A phenylalanine near the C-terminus of a lepidopteran odorant binding protein marked the site in this study. Its ring lay at the end of a helix, with an aspartate on either side in the sequence. The binder was a nanobody of 116 residues, numbered sequentially along the chain. All structures and binding outcomes described here were computed, and none was measured.

Target sequence: MTRQQLKNSGKLMKKSCMPKNDVTEDDVGQIEQGKFLENRNVMCYIACIYTMTQVVKNNKLSYDAVIKQVDVMFPAEMRDAVKAAATYCKDVAKKYKDLCEASYWTAKCMYDFDAVNFVFP

Starting nanobody: QVQLQESGGGLVQAGGSLRLSCVASGRSISDDNMVWFRQAPGKERKFVAAILGSDPKYAESVKGRFTISRDNAKNTVHLQMNSLKPEDTAVYYCHSISKPLRESYWGKGTQVTVSS

Predicted starting complex, target first:
């Protein structure tokens, strides 16, 4: 995908996931800049985004699905860096049985690893 | 601007060791997340090891064999590679990431070749 296509897809997912999880722009609008509120609705918003990007399998984050979807969704120049973040963070989800918590802490791990290449609607 | 220069690559027999260095210039990388990647011919660049502050992490394929370390006094990151295998053959790249500056840089790479 181009960078504009990724941004447009993100806007659509955000529009769907915000009302489903009862979150406002103030709650989720700065996740890409590192504002990770420890609020269950925010955590489930992040899980909703991951579900819509097809990286959730059997109610769990799938590392293999993440790696595959990076090639589908991200511009070529970002793919190596985004895959590295996913690989670095792949065991974070194992600490949590709850998808919302697993999604939240995985996203935060990926941001903390490489904020430059962290993209999130 | 940060410039990264890798060194220490070469040809080595399987079971051997190499120590890679990544020296930075332009600014201190002491607060950067530092990452080693590798790329085999015709394949994608893959994560090898990272050090965030003083916390190292490794790809499963190198865990127990490779050690990443940081020498902030020399503005340098090292990768000690032990028990090398032919599948470790690749160009190894150093990558720096600054979260507060929102900057990242790649080195030029150093070739590692492991013969059977």
């Amino acid at each position: 995908m181009t960078r504009q296509q990724l941004k447009n897809s993100g806007k659509l997912m955000k529009k769907s996931c915000m009302p489903k999880n009862d979150v406002t722009e103030d709650d989720v609008g700065q996740i890409e800049q590192g504002k990770f509120l420890e609020n269950r609705n925010v955590m489930c918003y992040i899980a909703c985004i991951y579900t819509m990007t097809q990286v959730v399998k059997n109610n769990k984050l799938s590392y293999d699905a993440v790696i595959k979807q990076v090639d589908v969704m991200f511009p070529a120049e970002m793919r190596d860096a985004v895959k590295a973040a996913a690989t670095y963070c792949k065991d974070v989800a194992k600490k949590y049985k709850d998808l919302c918590e697993a999604s939240y802490w995985t996203a935060k791990c990926m941001y903390d690893f490489d904020a430059v290449n962290f993209v999130f609607p | 601007q940060v410039q990264l220069q890798e060194s220490g690559g070469g040809l080595v027999q399987a079971g051997g060791s190499l120590r890679l260095s990544c020296v930075a210039s332009g600014r201190s990388i002491s607060d950067d997340n530092m990452v080693w990647f590798r790329q085999a011919p015709g394949k994608e660049r893959k994560f090898v090891a990272a050090i965030l502050g003083s916390d190292p992490k490794y790809a499963e394929s190198v865990k127990g064999r490779f050690t990443i370390s940081r020498d902030n006094a020399k503005n340098t990151v090292h990768l000690q590679m032990n028990s090398l295998k032919p599948e470790d053959t690749a160009v190894y790249y150093c990558h720096s990431i600054s979260k507060p500056l929102r900057e990242s840089y790649w080195g030029k790479g150093t070739q590692v070749t492991v013969s059977s």

In the starting model, the nanobody's CDR1, CDR2 and framework met the target's Phe113 and a helical face running from Asp80 to Tyr88, while CDR3 lay along target residues 111 to 116. Each candidate was compared with the parent sequence, the best design up to that point.

## Candidate 1: Ile97Leu

Consider Ile97Leu, in CDR3, which worsened predicted binding. Ile97 had packed against the target's Asp114, but the leucine variant could not be placed on the target with confidence. The two side chains differ only in where they branch, so shape may have mattered, although there were no reliable new contacts to inspect. The edit was dropped.

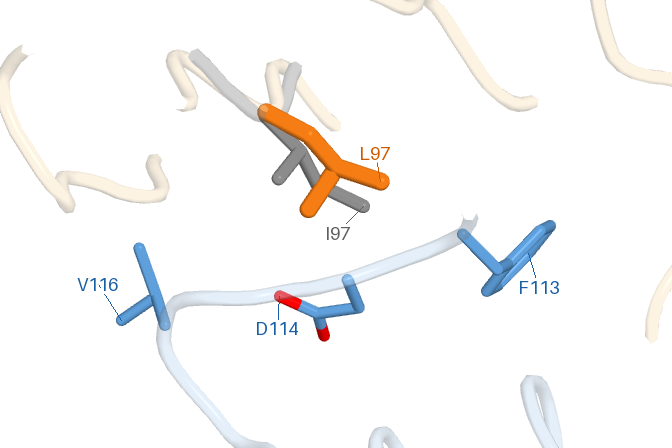
Ile97Leu near the target's Phe113, Asp114 and Val116, with the old side chain gray, the new one orange and target residues blue. Each close-up shows one of several predicted models, with close polar atoms joined by dashes; only those that persist from model to model count as bonds in the text.

## Candidate 2: Asn33Ser and Glu103Gln

Once the binder acquired Asn33Ser and Glu103Gln, the complex was predicted to be far more stable. In CDR1, Asn33 had hydrogen-bonded to the target backbone at Asp112 and Phe113. The smaller serine kept the bond to Phe113 and also packed against that residue. In CDR3, position 103 only grazed the target's Val116 before and after, though removing a negative charge may have suited this acidic site.

Elsewhere, the binder's Phe37 gained contact with the target's Asp80, and the backbone of its Asp55 formed a hydrogen bond to the target's Tyr88. The gain could not be divided between the edits, and both entered the parent sequence.

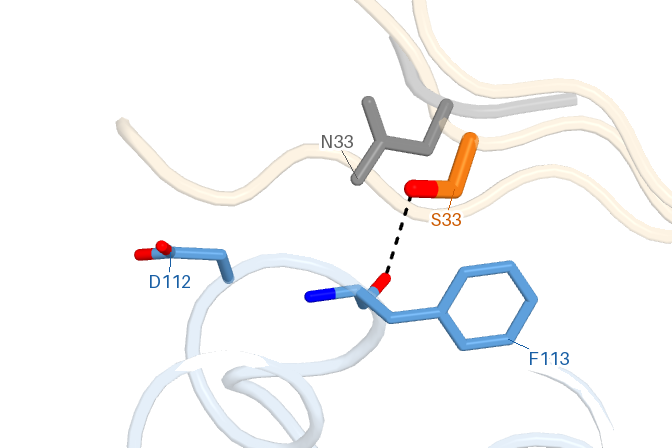
Asn33Ser with the target's Asp112 and Phe113.

## Candidate 3: Ile51Asp

With Ile51Asp made in CDR2, the binder was expected to bind much worse. Ile51 had only brushed the target's Tyr88, and no dependable complex emerged with aspartate. In nanobodies this side chain usually points into the domain's core, where a charge could unsettle the loop. Isoleucine was kept.

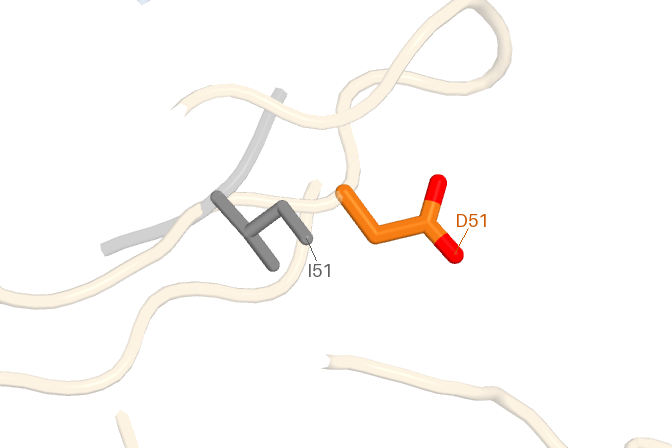
Ile51Asp, with no target residue close enough to be drawn.

## Candidate 4: Leu52Arg

Against the target, the Leu52Arg form was predicted to perform better than the parent sequence. In CDR2, Leu52 had packed against the target's Tyr88 alone. Arginine packed against Tyr88, Asp112 and Phe113, donated a hydrogen bond to the backbone of Asp112, and bonded to Tyr88 through its own backbone. Its long stem and polar tip probably suited a place where aromatic rings adjoin an available carbonyl.

The gain came although the binder's Glu44 lost a salt bridge to the target's Lys83 and its Lys63 approached the like-charged target Lys90. Leu52Arg was carried forward.

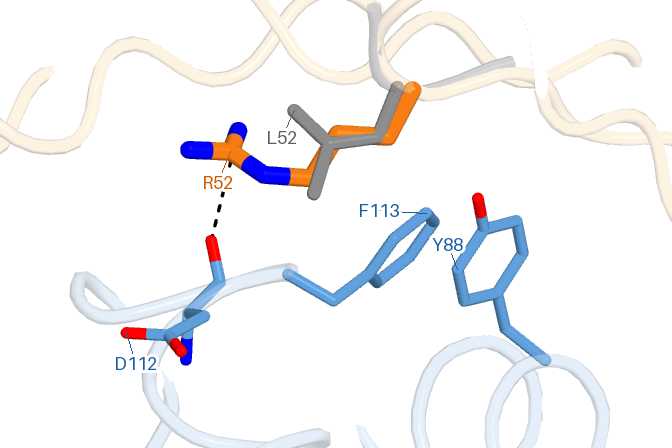
Leu52Arg among the target's Tyr88, Asp112 and Phe113.

## Candidate 5: Lys99Met

In essence, Lys99Met pushed predicted binding sharply downward. In CDR3, Lys99 had formed a salt bridge with the target's Asp112 and packed against Tyr111 and Ala115. Methionine, similar in length but uncharged, retained only the Ala115 contact, which suggested that the charge anchored the loop. The binder's Arg102 also lost its contacts with the target's Gln33 and Ala115. Recovering the Glu44 salt bridge and relieving the like-charge pairing at Lys63 did not compensate, and lysine stayed.

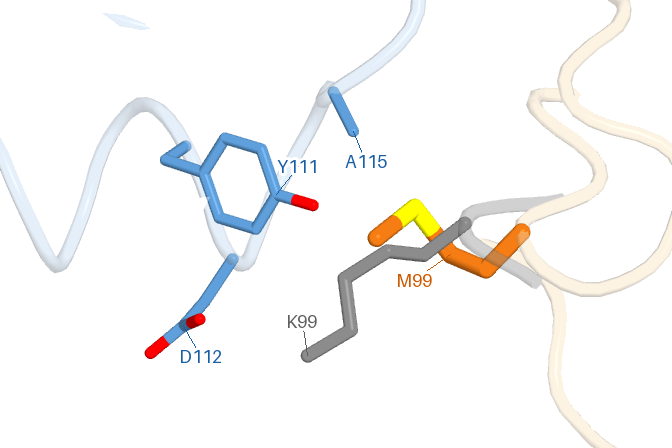
Lys99Met beside the target's Tyr111, Asp112 and Ala115.

## Candidate 6: Arg102Gly and Gln103Leu

The CDR3 pair Arg102Gly and Gln103Leu greatly weakened modelled binding. Arg102 had hydrogen-bonded to the target's Tyr111 and the backbone of its Gln33, while packing against Tyr111 and Ala115. Glycine left only a faint touch on the target's Val116, and position 103 remained equally marginal as leucine. Losing the arginine was the likelier cause, though this candidate could not separate the edits. Neither was retained.

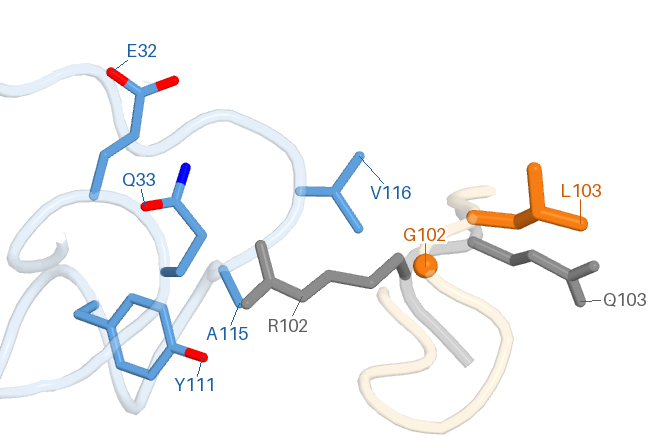
Arg102Gly and Gln103Leu near the target's Gln33, Tyr111, Ala115 and Val116.

## Candidate 7: Lys57Gln and Ile97Glu

When the binder took on Lys57Gln and Ile97Glu, the computed complex became much less stable. Lys57 in CDR2 had rested against the target's Tyr88, and Ile97 against its Asp114, but the variant's position was too uncertain to assign contacts. Glutamate could have been repelled by Asp114, and glutamine offered Tyr88 a shorter, uncharged chain. Either or both may have contributed, and both were discarded.

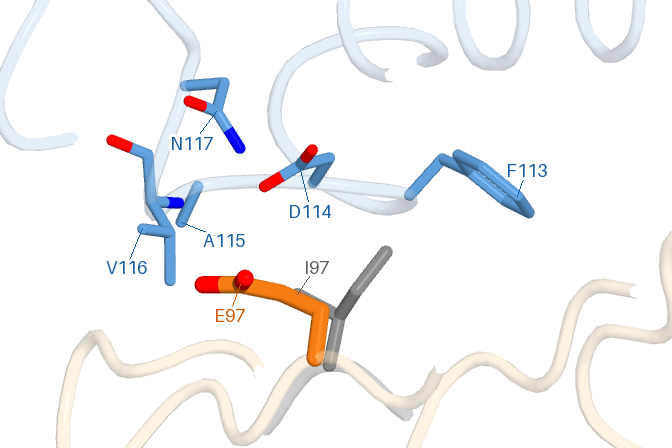
Ile97Glu, laid onto the earlier design's pose, near the target's Phe113, Asp114 and Val116.

## Candidate 8: Arg52Leu and Asp55Glu

With Arg52Leu and Asp55Glu introduced into CDR2, the binder was predicted to bind worse. Returning to leucine reduced position 52 to packing on the target's Tyr88, undoing the contacts gained in candidate 4. Asp55 had bonded to Tyr88 through both backbone and side chain, whereas the longer glutamate kept only the backbone bond. The reversion alone might have accounted for the decline, so the cost of glutamate remained unclear. The parent sequence stood.

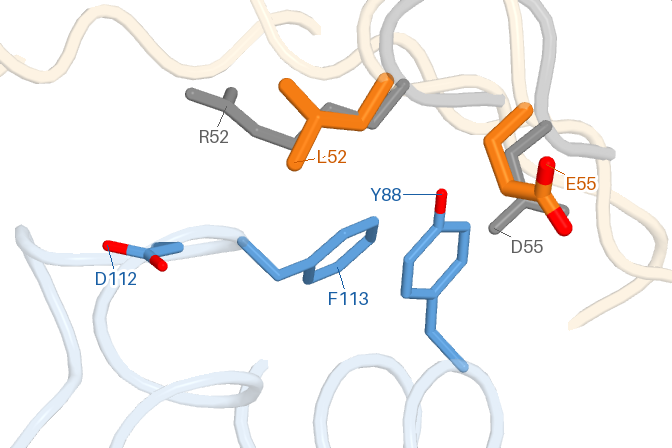
Arg52Leu and Asp55Glu with the target's Tyr88, Asp112 and Phe113.

## Candidate 9: Ala50Gln

The Ala50Gln form performed far below the parent sequence in the prediction. The methyl group of Ala50, in CDR2, had packed against both Tyr88 and Phe113 of the target. With glutamine, no binding arrangement could be trusted. A longer, polar side chain probably found too little room against the rings, and alanine remained.

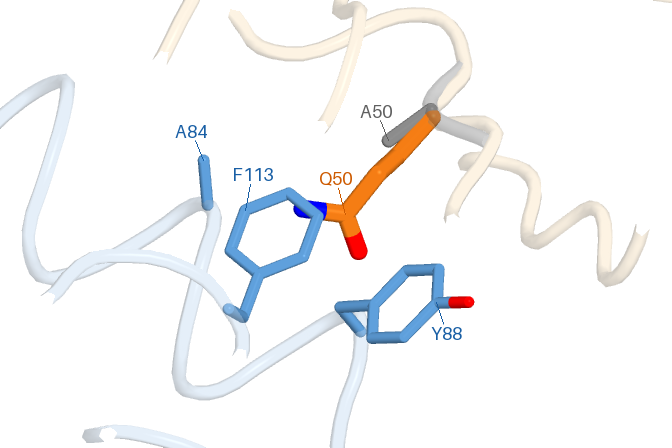
Ala50Gln, laid onto the earlier design's pose, with the target's Ala84, Tyr88 and Phe113.

## Candidate 10: Ile51Trp

Put simply, Ile51Trp moved expected binding downward. Tryptophan skimmed the target's Tyr88, as isoleucine had, and added only a glancing contact with Phe113. These contacts did not explain the loss. Together with the aspartate result, it suggested that position 51 supported CDR2 from within, tolerating extra bulk poorly and charge still less. The edit was set aside.

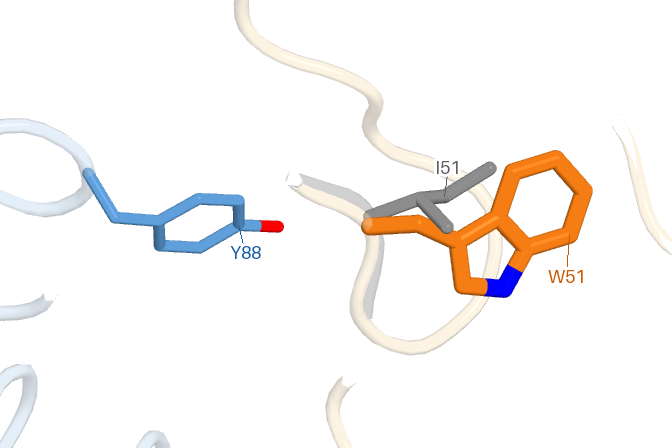
Ile51Trp near the target's Tyr88.

## Candidate 11: Asp55Leu

Consider next Asp55Leu, which lowered predicted affinity. The backbone hydrogen bond to the target's Tyr88 survived, but leucine had no polar group to replace the one made by the aspartate side chain. Glutamate had lost the same bond, so the position appeared to need an acceptor at the right distance. Aspartate was retained.

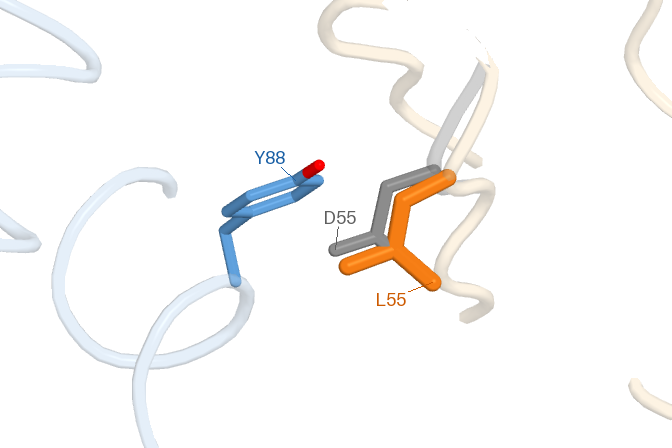
Asp55Leu beside the target's Tyr88.

## Candidate 12: Ile97Leu

When the current parent sequence acquired Ile97Leu, the modelled complex was less stable. This time the contacts could be read: leucine still packed against the target's Asp114 and also reached Phe113, while the binder's Glu44 regained its salt bridge with the target's Lys83. The added contacts left the decline unexplained, though the branching of isoleucine close to the backbone may have better supported CDR3. The edit was again dropped.

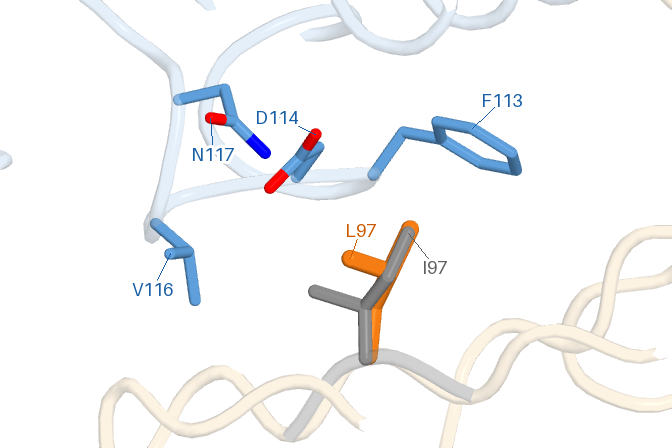
Ile97Leu with the target's Phe113, Asp114 and Val116.

## Candidate 13: Ile29Phe and Ile97Leu

With Ile29Phe added alongside Ile97Leu, the binder was expected to bind far worse than the parent sequence. Leu97 again packed against the target's Phe113 and Asp114, while position 29 in CDR1 made no lasting target contact as either residue. Because the decline exceeded that of Ile97Leu alone, phenylalanine apparently carried a further cost, perhaps by disturbing the packing of CDR1. Neither edit was kept.

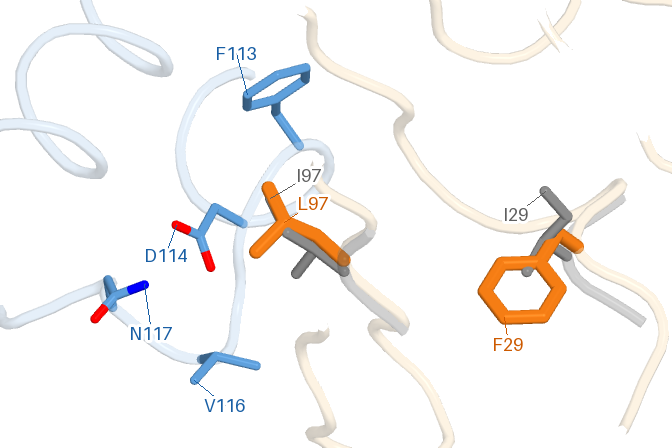
Ile97Leu and Ile29Phe, shown with the target's Phe113, Asp114 and Val116.

## Candidate 14: Arg52Ile

Against the target, the Arg52Ile form was computed to fare much worse than the parent sequence. Isoleucine packed against the target's Tyr88 and Phe113 but lost both of arginine's hydrogen bonds and its packing on Asp112. The binder's Arg102 also slipped off the target's Ala115, and its Glu44 came near the like-charged target Asp80. As with leucine, hydrophobic contact seemed unable to replace arginine's reach and polar tip. Arg52 stayed.

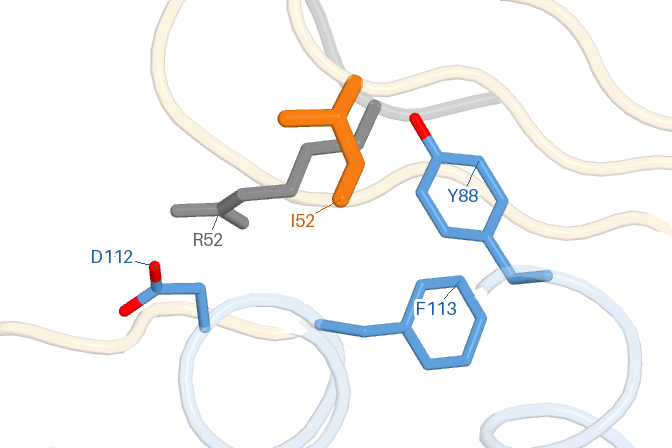
Arg52Ile among the target's Tyr88, Asp112 and Phe113.

## Candidate 15: Ser33Asn and Arg52Tyr

Together, Ser33Asn and Arg52Tyr drove predicted binding steeply downward. Ser33 and Arg52 had both packed against the target's Phe113 and bonded to the backbone at or beside it, and the variant yielded no reliable placement. A larger amide and a rigid ring may have crowded this spot, but their separate effects were unknown. Both edits were discarded.

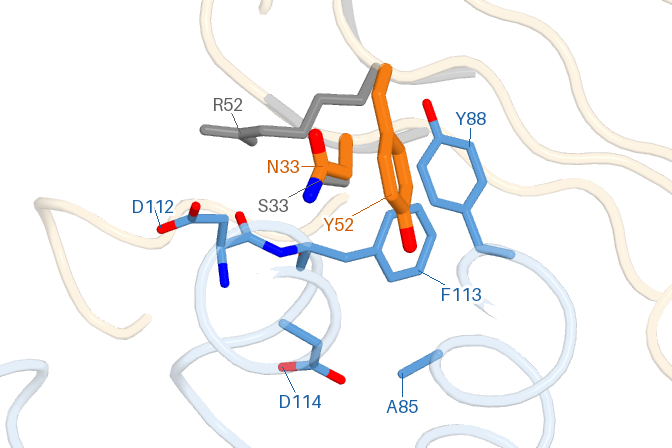
Arg52Tyr and Ser33Asn, laid onto the earlier design's pose, near the target's Tyr88, Asp112 and Phe113.

## Candidate 16: Arg102Ser

Consider Arg102Ser, which weakened modelled binding considerably. Serine gave up arginine's contacts with the target's Gln33, Tyr111 and Ala115, and merely grazed Val116. The binder shifted, so that its Arg52 lost hold of the target's Tyr88 and its Lys99 left Ala115. This single edit supported the reading of candidate 6: a long side chain at position 102 probably helped fix the orientation of the whole binder. Arginine was kept.

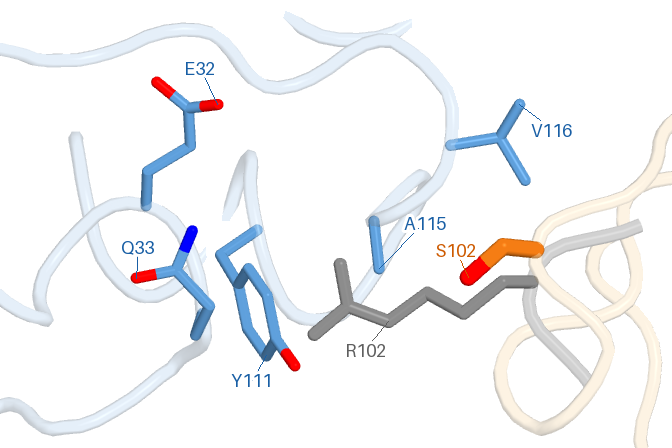
Arg102Ser near the target's Gln33, Tyr111, Ala115 and Val116.

## What the predictions favored

The best design was candidate 4, which carried Asn33Ser, Leu52Arg and Glu103Gln. It was predicted to bind far better than the starting nanobody, with a confidently modelled interface.

Final nanobody: QVQLQESGGGLVQAGGSLRLSCVASGRSISDDSMVWFRQAPGKERKFVAAIRGSDPKYAESVKGRFTISRDNAKNTVHLQMNSLKPEDTAVYYCHSISKPLRQSYWGKGTQVTVSS

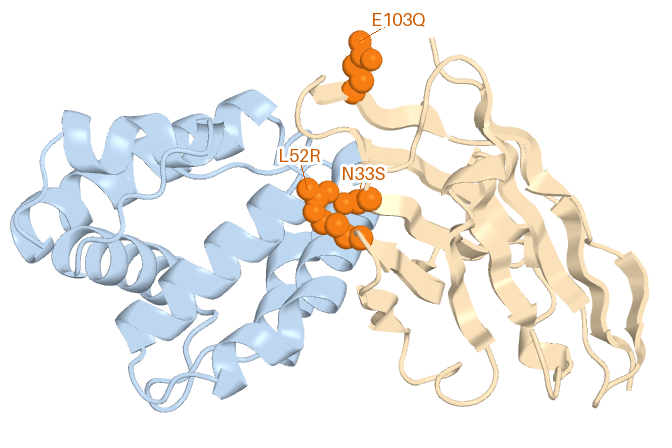
The final complex, with the target pale blue, the binder pale orange and the side chains that differ from the start as orange spheres.

Around the target's Tyr88 and Phe113, the predictions favored a small residue at binder position 50, an arginine at 52 that could both pack and donate hydrogen bonds, and a short aspartate at 55. Ser33 also fitted against Phe113, although it was only ever gained together with Gln103. The binder's Val35, Phe37, Phe47 and Lys57 supplied further packing but were never varied alone.

In CDR3, the predictions favored long, positively charged side chains: Lys99 for the target's Asp112, and Arg102 for its Tyr111 and the backbone of Gln33. Isoleucine was preferred at 97, against the target's Asp114, and also at 29 and 51, despite little or no target contact there. The changes to avoid were removing charge or reach at 52, 99 or 102, enlarging position 50, giving up the hydrogen bond from the side chain at 55, and putting charge or extra bulk where the nanobody probably supported its own loops.